Tuning a minibinder against a CesT family chaperone

A leucine on a surface loop, flanked by glycine and serine, marks the site studied here. It lies near an exposed beta strand on the target, a Tir chaperone protein (CesT) family protein from Aureimonas. Every structure and binding effect described here, however plausible, is computed and not measured.

The target sequence is: MRDVYHALERLRDMSGLSKLEFSRNGHVELVFDRSISVYVVKIDETVLEFVSYLDLASFDAGDTSLKALLRANHFGDGTGPARLALDPADDQPLLCLRVDVQLYDDKAFEAMLLDFIKHVSFWKSEEADALLGSSVSDAEGADPSAFPYLLRV

The 68-residue binder starts as: RLRRFPDPSVIAHIDRDAGLAALLVQIEDDDIDVEVSSDESVTVEVDDDGDILTITFLGTTYVYVRVR

Co-folded model of the target and the binder:
Amino acid sequence: MRDVYHALERLRDMSGLSKLEFSRNGHVELVFDRSISVYVVKIDETVLEFVSYLDLASFDAGDTSLKALLRANHFGDGTGPARLALDPADDQPLLCLRVDVQLYDDKAFEAMLLDFIKHVSFWKSEEADALLGSSVSDAEGADPSAFPYLLRV
Amino acid sequence: RLRRFPDPSVIAHIDRDAGLAALLVQIEDDDIDVEVSSDESVTVEVDDDGDILTITFLGTTYVYVRVR
């Protein structure tokens, strides 16, 4: 794709919103299916970032929760090309993905957004809250096959 | 976490289950601009202090708090 404005045109076509624009500050909030908020942030003329807050009720940013968050990022099996992180302002867990739009055609960009929404849906689920929550005291409730720890480079 | 809206804001609601019904809300200063891709009714309101944005779309109400 040429630039972030080409990507914005794809978002207009996907939504049917012909007036969809970045705000003066370079931001758009997309709310999918009444619940999934994706912030689209213009980083520069060719780079976007997708950001979604996970709103995990049991997450407290304590040692157990932070270790679980870091382990969930291992080799991207639960996140695809995205990453789990904390908002530095309030330590709230989020999923984010940096997109260099020039690396992708229109269909690939649309697929990246839909795949990001799918991962957000998982990480907002009760299963994800149990995996990342401070109340998780053992791994018996977690399926190791869902988060393989083997190196697959 | 409460939903937040900065000034300016661009917020798009997209419902894929309702046959791709979509709503665009653009807020800059005191100006609110709304586009709806369907004939669904929508309400968009800001309180007297300009701190609370309320959107009703497809029978769901969304409440946003202004970010300073």
């Amino acid at each position: 794709m040429r630039d972030v404005y080409h990507a914005l045109e794809r978002l207009r076509d996907m939504s049917g919103l012909s007036k969809l624009e970045f705000s003066r500050n370079g931001h758009v909030e997309l709310v999918f299916d009444r619940s999934i908020s994706v912030y689209v942030v213009k980083i520069d003329e060719t780079v976007l970032e997708f950001v979604s807050y996970l709103d995990l009720a049991s997450f407290d940013a304590g040692d157990t929760s932070l270790k679980a968050l870091l382990r969930a990022n291992h080799f991207g099996d639960g996140t695809g090309p995205a990453r789990l992180a904390l908002d530095p302002a309030d330590d709230q867990p989020l999923l984010c993905l940096r997109v260099d739009v020039q690396l992708y055609d229109d269909k690939a960009f649309e697929a990246m957004l839909l795949d990001f929404i799918k991962h957000v849906s998982f990480w907002k689920s009760e299963e994800a809250d149990a995996l990342l929550g401070s109340s998780v005291s053992d791994a018996e409730g977690a399926d190791p096959s869902a988060f393989p720890y083997l190196l697959r480079v | 976490r409460l939903r937040r809206f900065p000034d300016p804001s661009v917020i798009a609601h997209i419902d894929r289950d309702a046959g791709l019904a979509a709503l665009l809300v653009q807020i800059e200063d005191d100006d609110i601009d709304v586009e709806v891709s369907s004939d669904e009714s929508v309400t968009v309101e800001v309180d007297d202090d300009g701190d609370i944005l309320t959107i009703t779309f497809l029978g769901t109400t969304y409440v946003y708090v202004r970010v300073r």

Initially, binder residues Val10, Ala12 and Ile14 form backbone hydrogen bonds along the target from Glu29 to Asp33, extending its sheet. The binder's second and third strands meet the target loop containing that leucine, Leu17. All mutations are in the binder, and each design is built on and compared with the current lead, at first the starting sequence.

If we introduce p.Glu28Asp, p.Glu35Met and p.Tyr64Phe, does predicted binding go down? Yes, it drops sharply, and the lead stays. Binder Glu28 originally forms a salt bridge with target Arg24, Glu35 hydrogen-bonds to target Ser18 and Lys19, and Tyr64 grazes target Glu29 and Val31. Methionine cannot reproduce glutamate's hydrogen bonds, but the new complex is too uncertain to read, so no single mutation can be blamed.

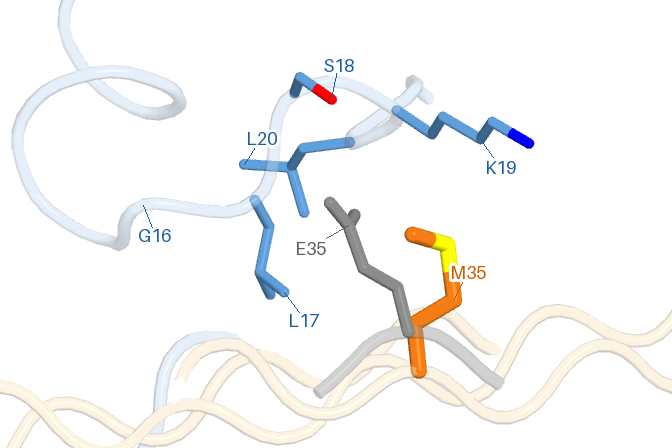
The p.Glu35Met mutation beside target Leu17, Ser18 and Lys19, with the old side chain gray, the new one orange and target residues blue. Here and below, any dashes link polar atoms that lie close in one sampled model; the discussion ignores those that don't recur across predictions.

How does a design with p.Arg1Leu, p.Ala22Leu and p.Leu24Phe compare with the current lead in predicted affinity? It falls short. Leucine at position 1 loses arginine's salt bridge to target Asp90 and its contact with Tyr53, merely brushing Ala89. The larger residues at 22 and 24 also do less: Leu22 hardly reaches target Leu17, and Phe24 gives up leucine's hold on target Leu17, Lys19 and Leu20. Neighboring binder residues pick up Leu17, which suggests that the fit has shifted.

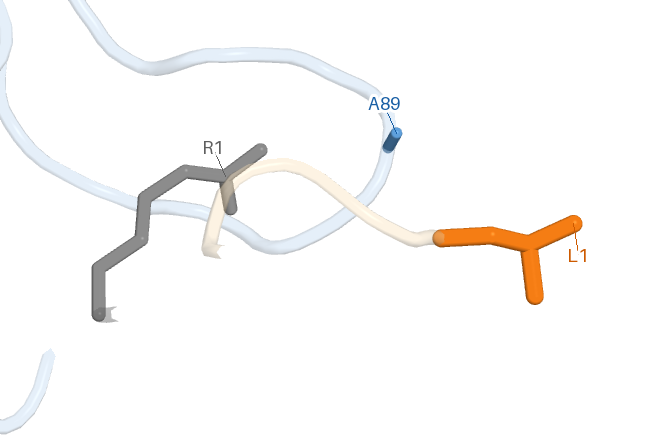
The p.Arg1Leu mutation near target Ala89, with the old binder laid onto the new pose.

What happens to predicted affinity when p.His13Phe is introduced? It rises, and this design becomes the current lead. Both rings rest on target Val31, but phenylalanine is nonpolar and probably makes a better cover for valine's methyl groups. Binder Arg3 also gains a salt bridge with target Glu29, while Ile11 settles against Glu29 and Asp15 against target Arg34. The whole strand may be better seated.

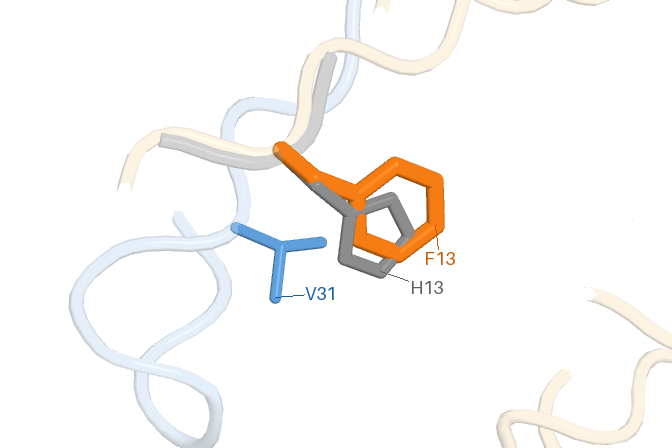
The p.His13Phe mutation next to target Val31.

Suppose someone swaps in p.Asp17Thr and p.Ile55Val. Would that be an upgrade? Yes, it is a predicted upgrade, and both are carried forward. Binder Asp17 only skims target Asp33, whereas threonine sits against it, and binder Leu20 now meets target Ser15. Removing a negative charge beside another is a plausible benefit. Position 55 makes no lasting target contact in either form, though its share cannot be separated.

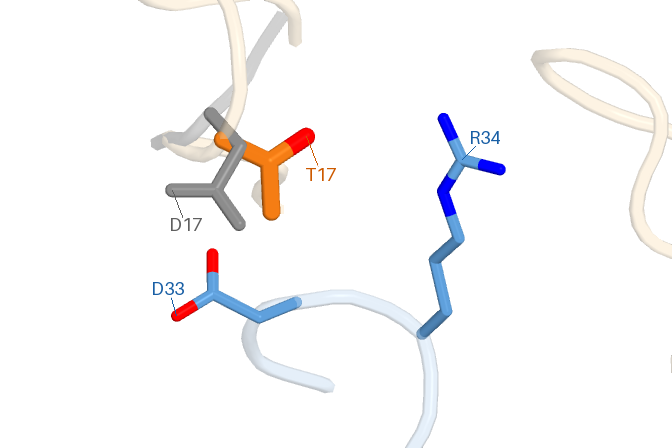
The p.Asp17Thr mutation near target Asp33 and Arg34.

Do p.Val10Ser and p.Glu35Met compromise binding relative to the current lead? Yes, they are predicted to weaken it. Ser10 keeps the strand pairing and the contact with target Val28, but trades valine's contact with Ser23 for a hydrogen bond to the backbone of Glu21. Met35 still lies against target Leu17 and Lys19, without glutamate's hydrogen bonds. Either the smaller nonpolar surface at 10 or the missing polar contacts at 35 could matter.

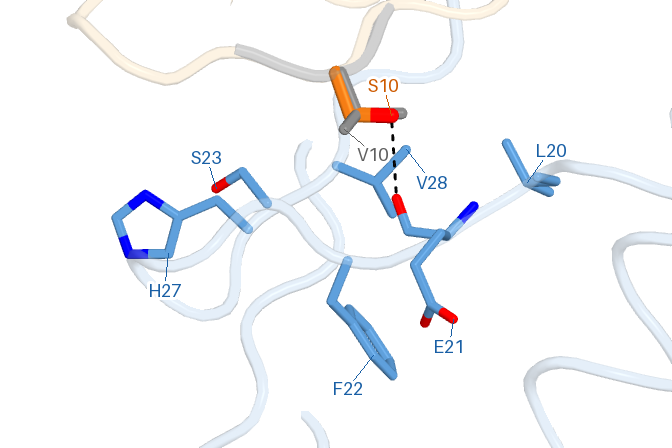
The p.Val10Ser mutation among target Glu21, Ser23 and Val28.

True or false: p.Ile11Arg, p.Arg16Tyr and p.Ala22Asp would boost affinity. False; predicted affinity falls a long way. In the lead, Ile11 leans on target Glu29, Arg16 pairs with Asp33, and Ala22 touches Leu17. No reliable arrangement emerges for the new design. Removing a salt bridge and placing a charge beside a leucine are both likely costs, but these remain inferences.

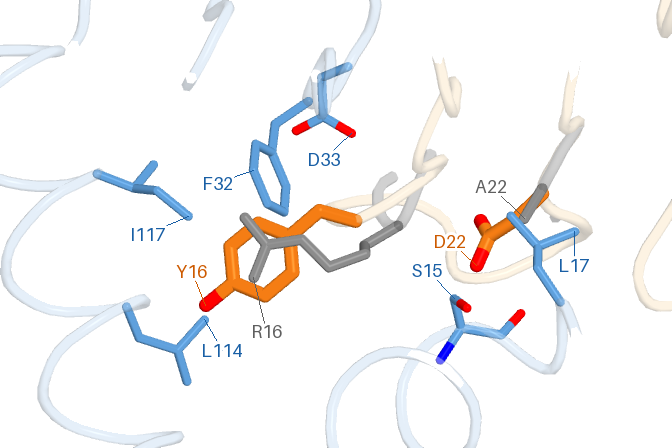
The p.Arg16Tyr and p.Ala22Asp mutations near target Leu17, Phe32 and Asp33.

So if we introduce p.Leu2Glu, p.Asp39Pro and p.Val42Tyr, does predicted binding go down? No, it goes up, and all three join the current lead. These loop positions have no persistent contact with the target before or after. Elsewhere, binder Arg1 gains a backbone hydrogen bond with target Asp55, and binder Ser37 reaches target Gly16. The loops may be better positioned, with proline adding stiffness, but direct contacts do not explain the gain.

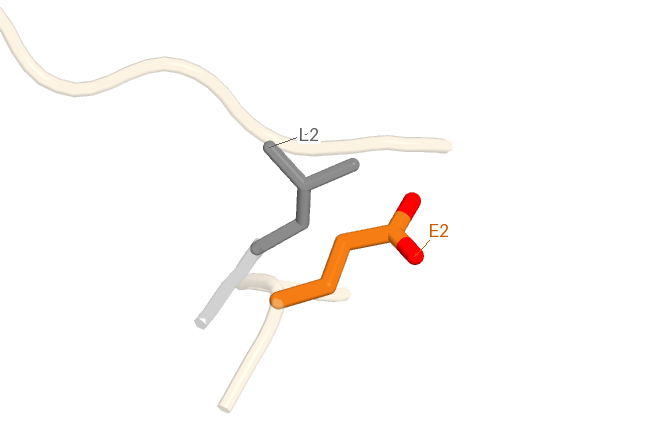
The p.Leu2Glu mutation, with no target residue close enough to be drawn.

How does the design carrying p.Asp33Asn and p.Tyr64Met compare in modelled affinity? It falls short of the current lead. Binder position 33 stays off the interface, while methionine at 64 loses tyrosine's contact with target Glu29. The new Arg1 hydrogen bond disappears too. A broad ring may span that gap better than a flexible chain, although an indirect effect from position 33 is possible.

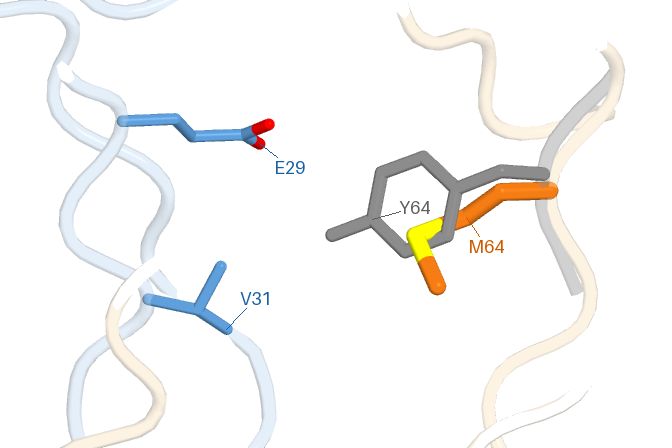
The p.Tyr64Met mutation near target Glu29 and Val31.

What happens to affinity when p.Leu23Trp is introduced? It is predicted to fall steeply. Leucine and tryptophan alike only brush target Leu17, so the contacts offer no explanation. Neighboring side chains in a strand point opposite ways, and binder residues 22 and 24 face the target. A bulky ring between them might therefore disturb the binder's own packing.

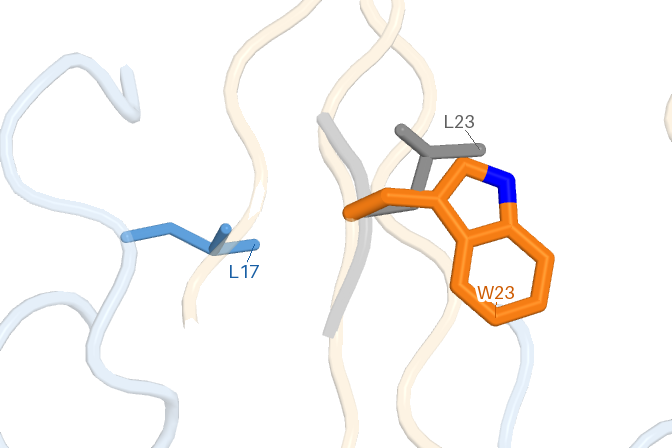
The p.Leu23Trp mutation near target Leu17.

Suppose p.Gln26Arg and p.Glu35Tyr go in together. Is that an upgrade? No, the prediction is more of a wash, and the lead is kept. Gln26 only skirts target Lys19, while arginine forms a salt bridge with target Glu21. Tyr35 keeps the contact with target Leu17 and Lys19 but loses the hydrogen bonds. A gain may be offsetting a loss; in any case, glutamate at 35 is replaceable in this pairing.

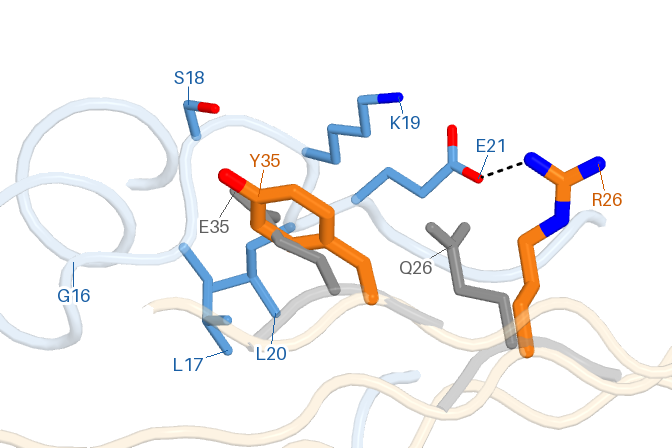
The p.Glu35Tyr and p.Gln26Arg mutations along the target loop from Gly16 to Glu21.

Does p.Phe13Ala compromise binding? Yes, it is predicted to do so severely. Alanine scarcely reaches target Val31, which phenylalanine covers. Binder Ile11 also loses target Glu29, and the more distant contacts with target Asp55 and Gly16 vanish. Since this mutation stands alone, it supports the idea that a large nonpolar ring here steadies the wider interface.

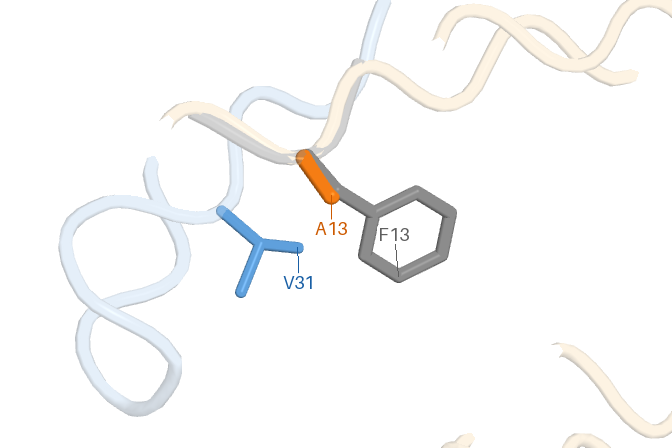
The p.Phe13Ala mutation next to target Val31.

True or false: p.Glu28Asp with p.Ser37Asn would boost affinity. False; predicted affinity stays about level, and the lead is unchanged. Asp28 preserves the salt bridge to target Arg24. Asn37 keeps serine's contact with target Gly16 and adds a hydrogen bond to the backbone of Ser15, but binder Arg16 and Thr17 fit less closely against target Asp33. An extra hydrogen bond need not bring a net gain.

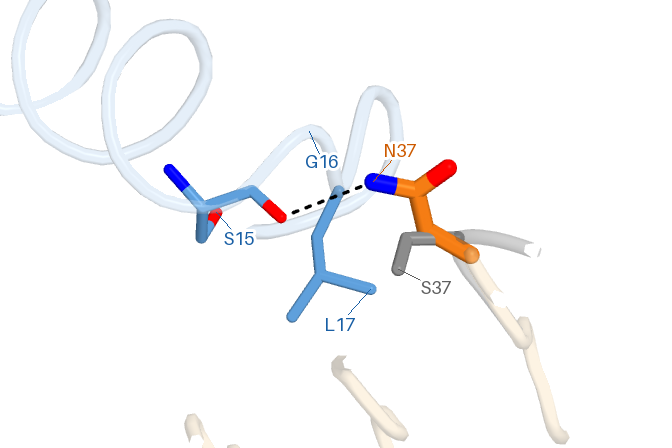
The p.Ser37Asn mutation beside target Ser15, Gly16 and Leu17.

If we introduce p.Arg1Asn, p.Ile14Leu and p.Asp15Ser, does predicted binding go down? Yes, it drops. Asn1 loses the contact with target Tyr53 and the hydrogen bond to Asp55. Leu14 retains isoleucine's strand pairing and contacts with target Ser15 and Phe32, and adds Leu30. Ser15 in the binder removes a negative charge near target Asp33, but also the salt bridge to Arg34. Positions 1 and 15 look the likelier causes.

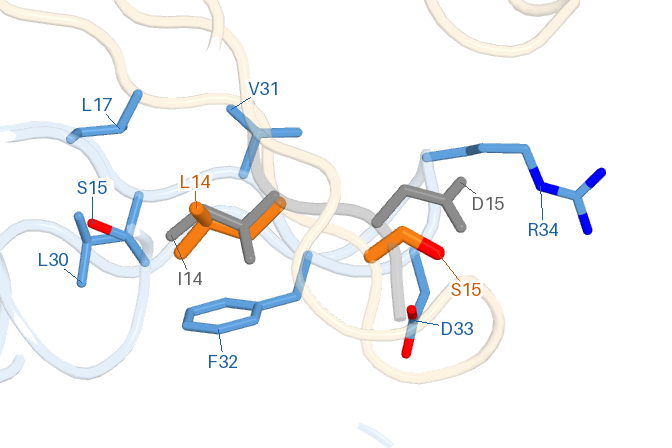
The p.Ile14Leu and p.Asp15Ser mutations near target Ser15, Leu30, Phe32, Asp33 and Arg34.

How does p.Glu28Asp alone compare with the current lead? It matches it closely in predicted affinity and is not adopted. Both acids form the salt bridge with target Arg24, whose long, flexible side chain can presumably accommodate either length. This suggests that the large loss in the first design owes more to its other mutations, or to the combination.

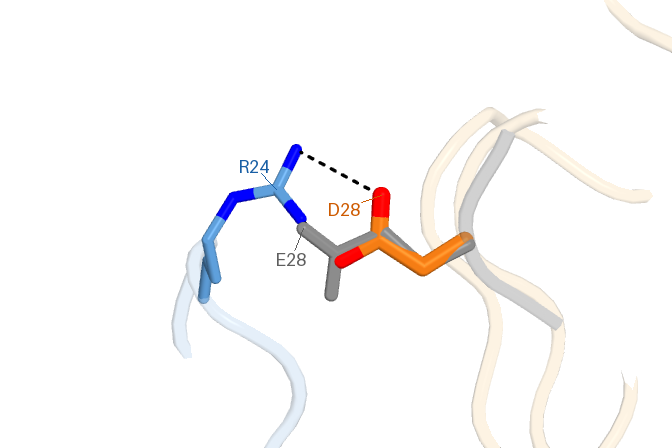
The p.Glu28Asp mutation facing target Arg24.

What happens to affinity when p.Phe13Leu, p.Arg16His and p.Leu58Tyr are introduced? The prediction is a large fall. Leu13 still touches target Val31, but binder Ile11 loses target Glu29, as it does with alanine at 13. His16 keeps the backbone hydrogen bond to target Asp33 without arginine's salt bridge or close fit. Position 58 only grazes target Arg34 either way. The lost ring and the lost charge may both contribute.

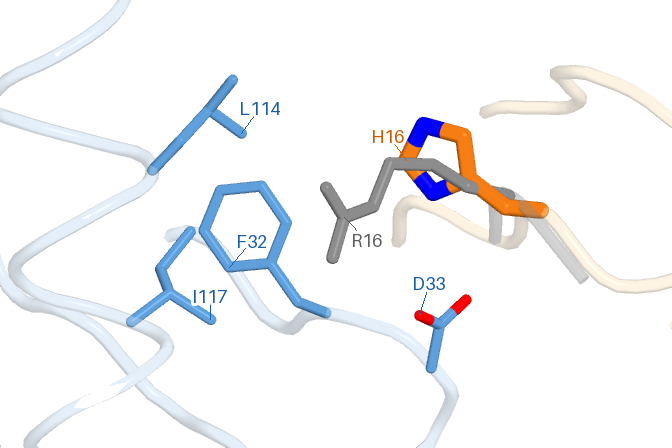
The p.Arg16His mutation near target Phe32, Asp33, Leu114 and Ile117.

Suppose someone swaps in p.Val10Ile, p.Arg16Leu and p.Thr17Ala. Would that be an upgrade? No, it is a predicted downgrade. Ile10 keeps valine's contacts and adds target Glu21. Leu16 finds target Phe32 but forfeits the salt bridge to Asp33, which Ala17 now hardly touches. The added nonpolar contact apparently does not make up for a looser grip on that aspartate.

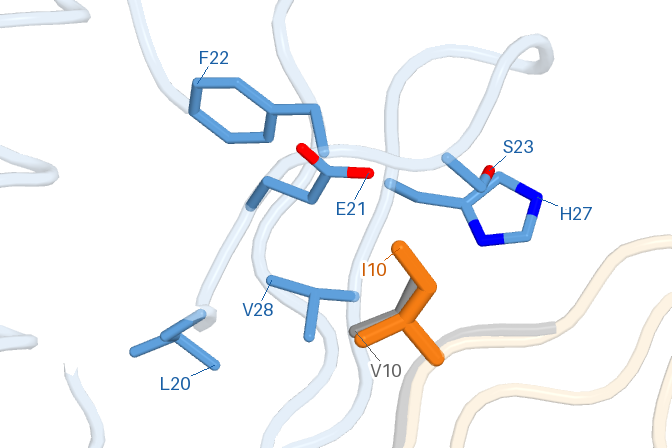
The p.Val10Ile mutation among target Glu21, Ser23 and Val28.

Do p.Val10Leu, p.Asp15Phe and p.Leu24Met compromise binding? Yes, predicted binding is much weaker. Leu10 stays on target Val28 but exchanges Ser23 for Glu21, and Met24 reaches the same target residues as leucine. Phe15 lies against target Arg34 yet cannot form aspartate's salt bridge. That loss is shared with the earlier serine at 15, making it a reasonable suspect, though neither design isolates it.

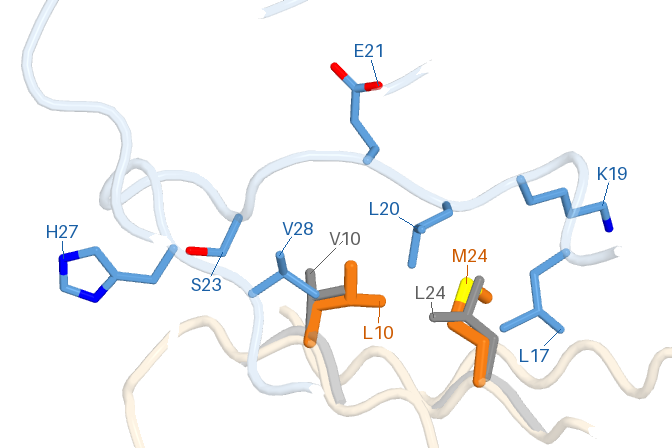
The p.Val10Leu and p.Leu24Met mutations near target Leu17, Lys19, Leu20, Glu21 and Val28.

The best design overall carries p.Leu2Glu, p.His13Phe, p.Asp17Thr, p.Asp39Pro, p.Val42Tyr and p.Ile55Val. It is predicted to bind far better than the start, with a confidently modelled interface.

Its sequence is: RERRFPDPSVIAFIDRTAGLAALLVQIEDDDIDVEVSSPESYTVEVDDDGDILTVTFLGTTYVYVRVR

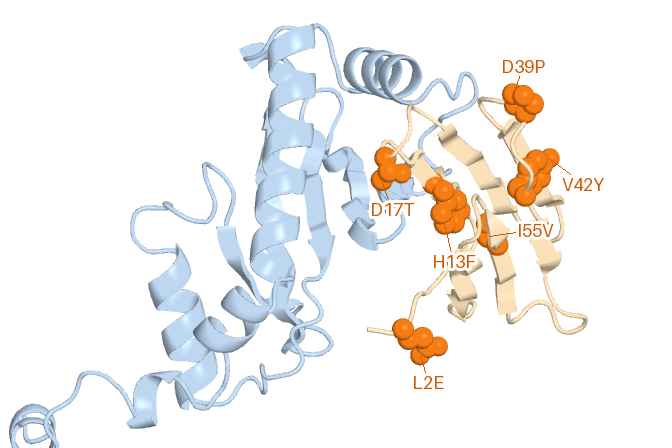
The whole final complex, with the target pale blue, the binder pale orange and side chains that differ from the start as orange spheres.

For this target, the predictions favor a binder strand that pairs with the stretch from Glu29 to Asp33, with nonpolar Val10 and Ile14 against target Val28 and Phe32. The clearest preference is phenylalanine at binder position 13, over target Val31. Mostly on the evidence of combined mutations, they also favor Asp15 facing target Arg34, Arg16 and a neutral Thr17 facing target Asp33, Arg1 by target Tyr53, and Tyr64 by target Glu29. Either acid serves at 28, opposite target Arg24.

Around target Leu17, the predictions favor keeping the binder's small Ala22, aliphatic Leu24 and hydrogen-bonding Glu35, although tyrosine at 35 is tolerated alongside Arg26. The loop trio of Glu2, Pro39 and Tyr42 is favored for reasons that remain unclear. The predictions argue against shrinking position 13, removing the charges at 15 and 16, and adding bulk at 22 through 24, above all tryptophan at 23.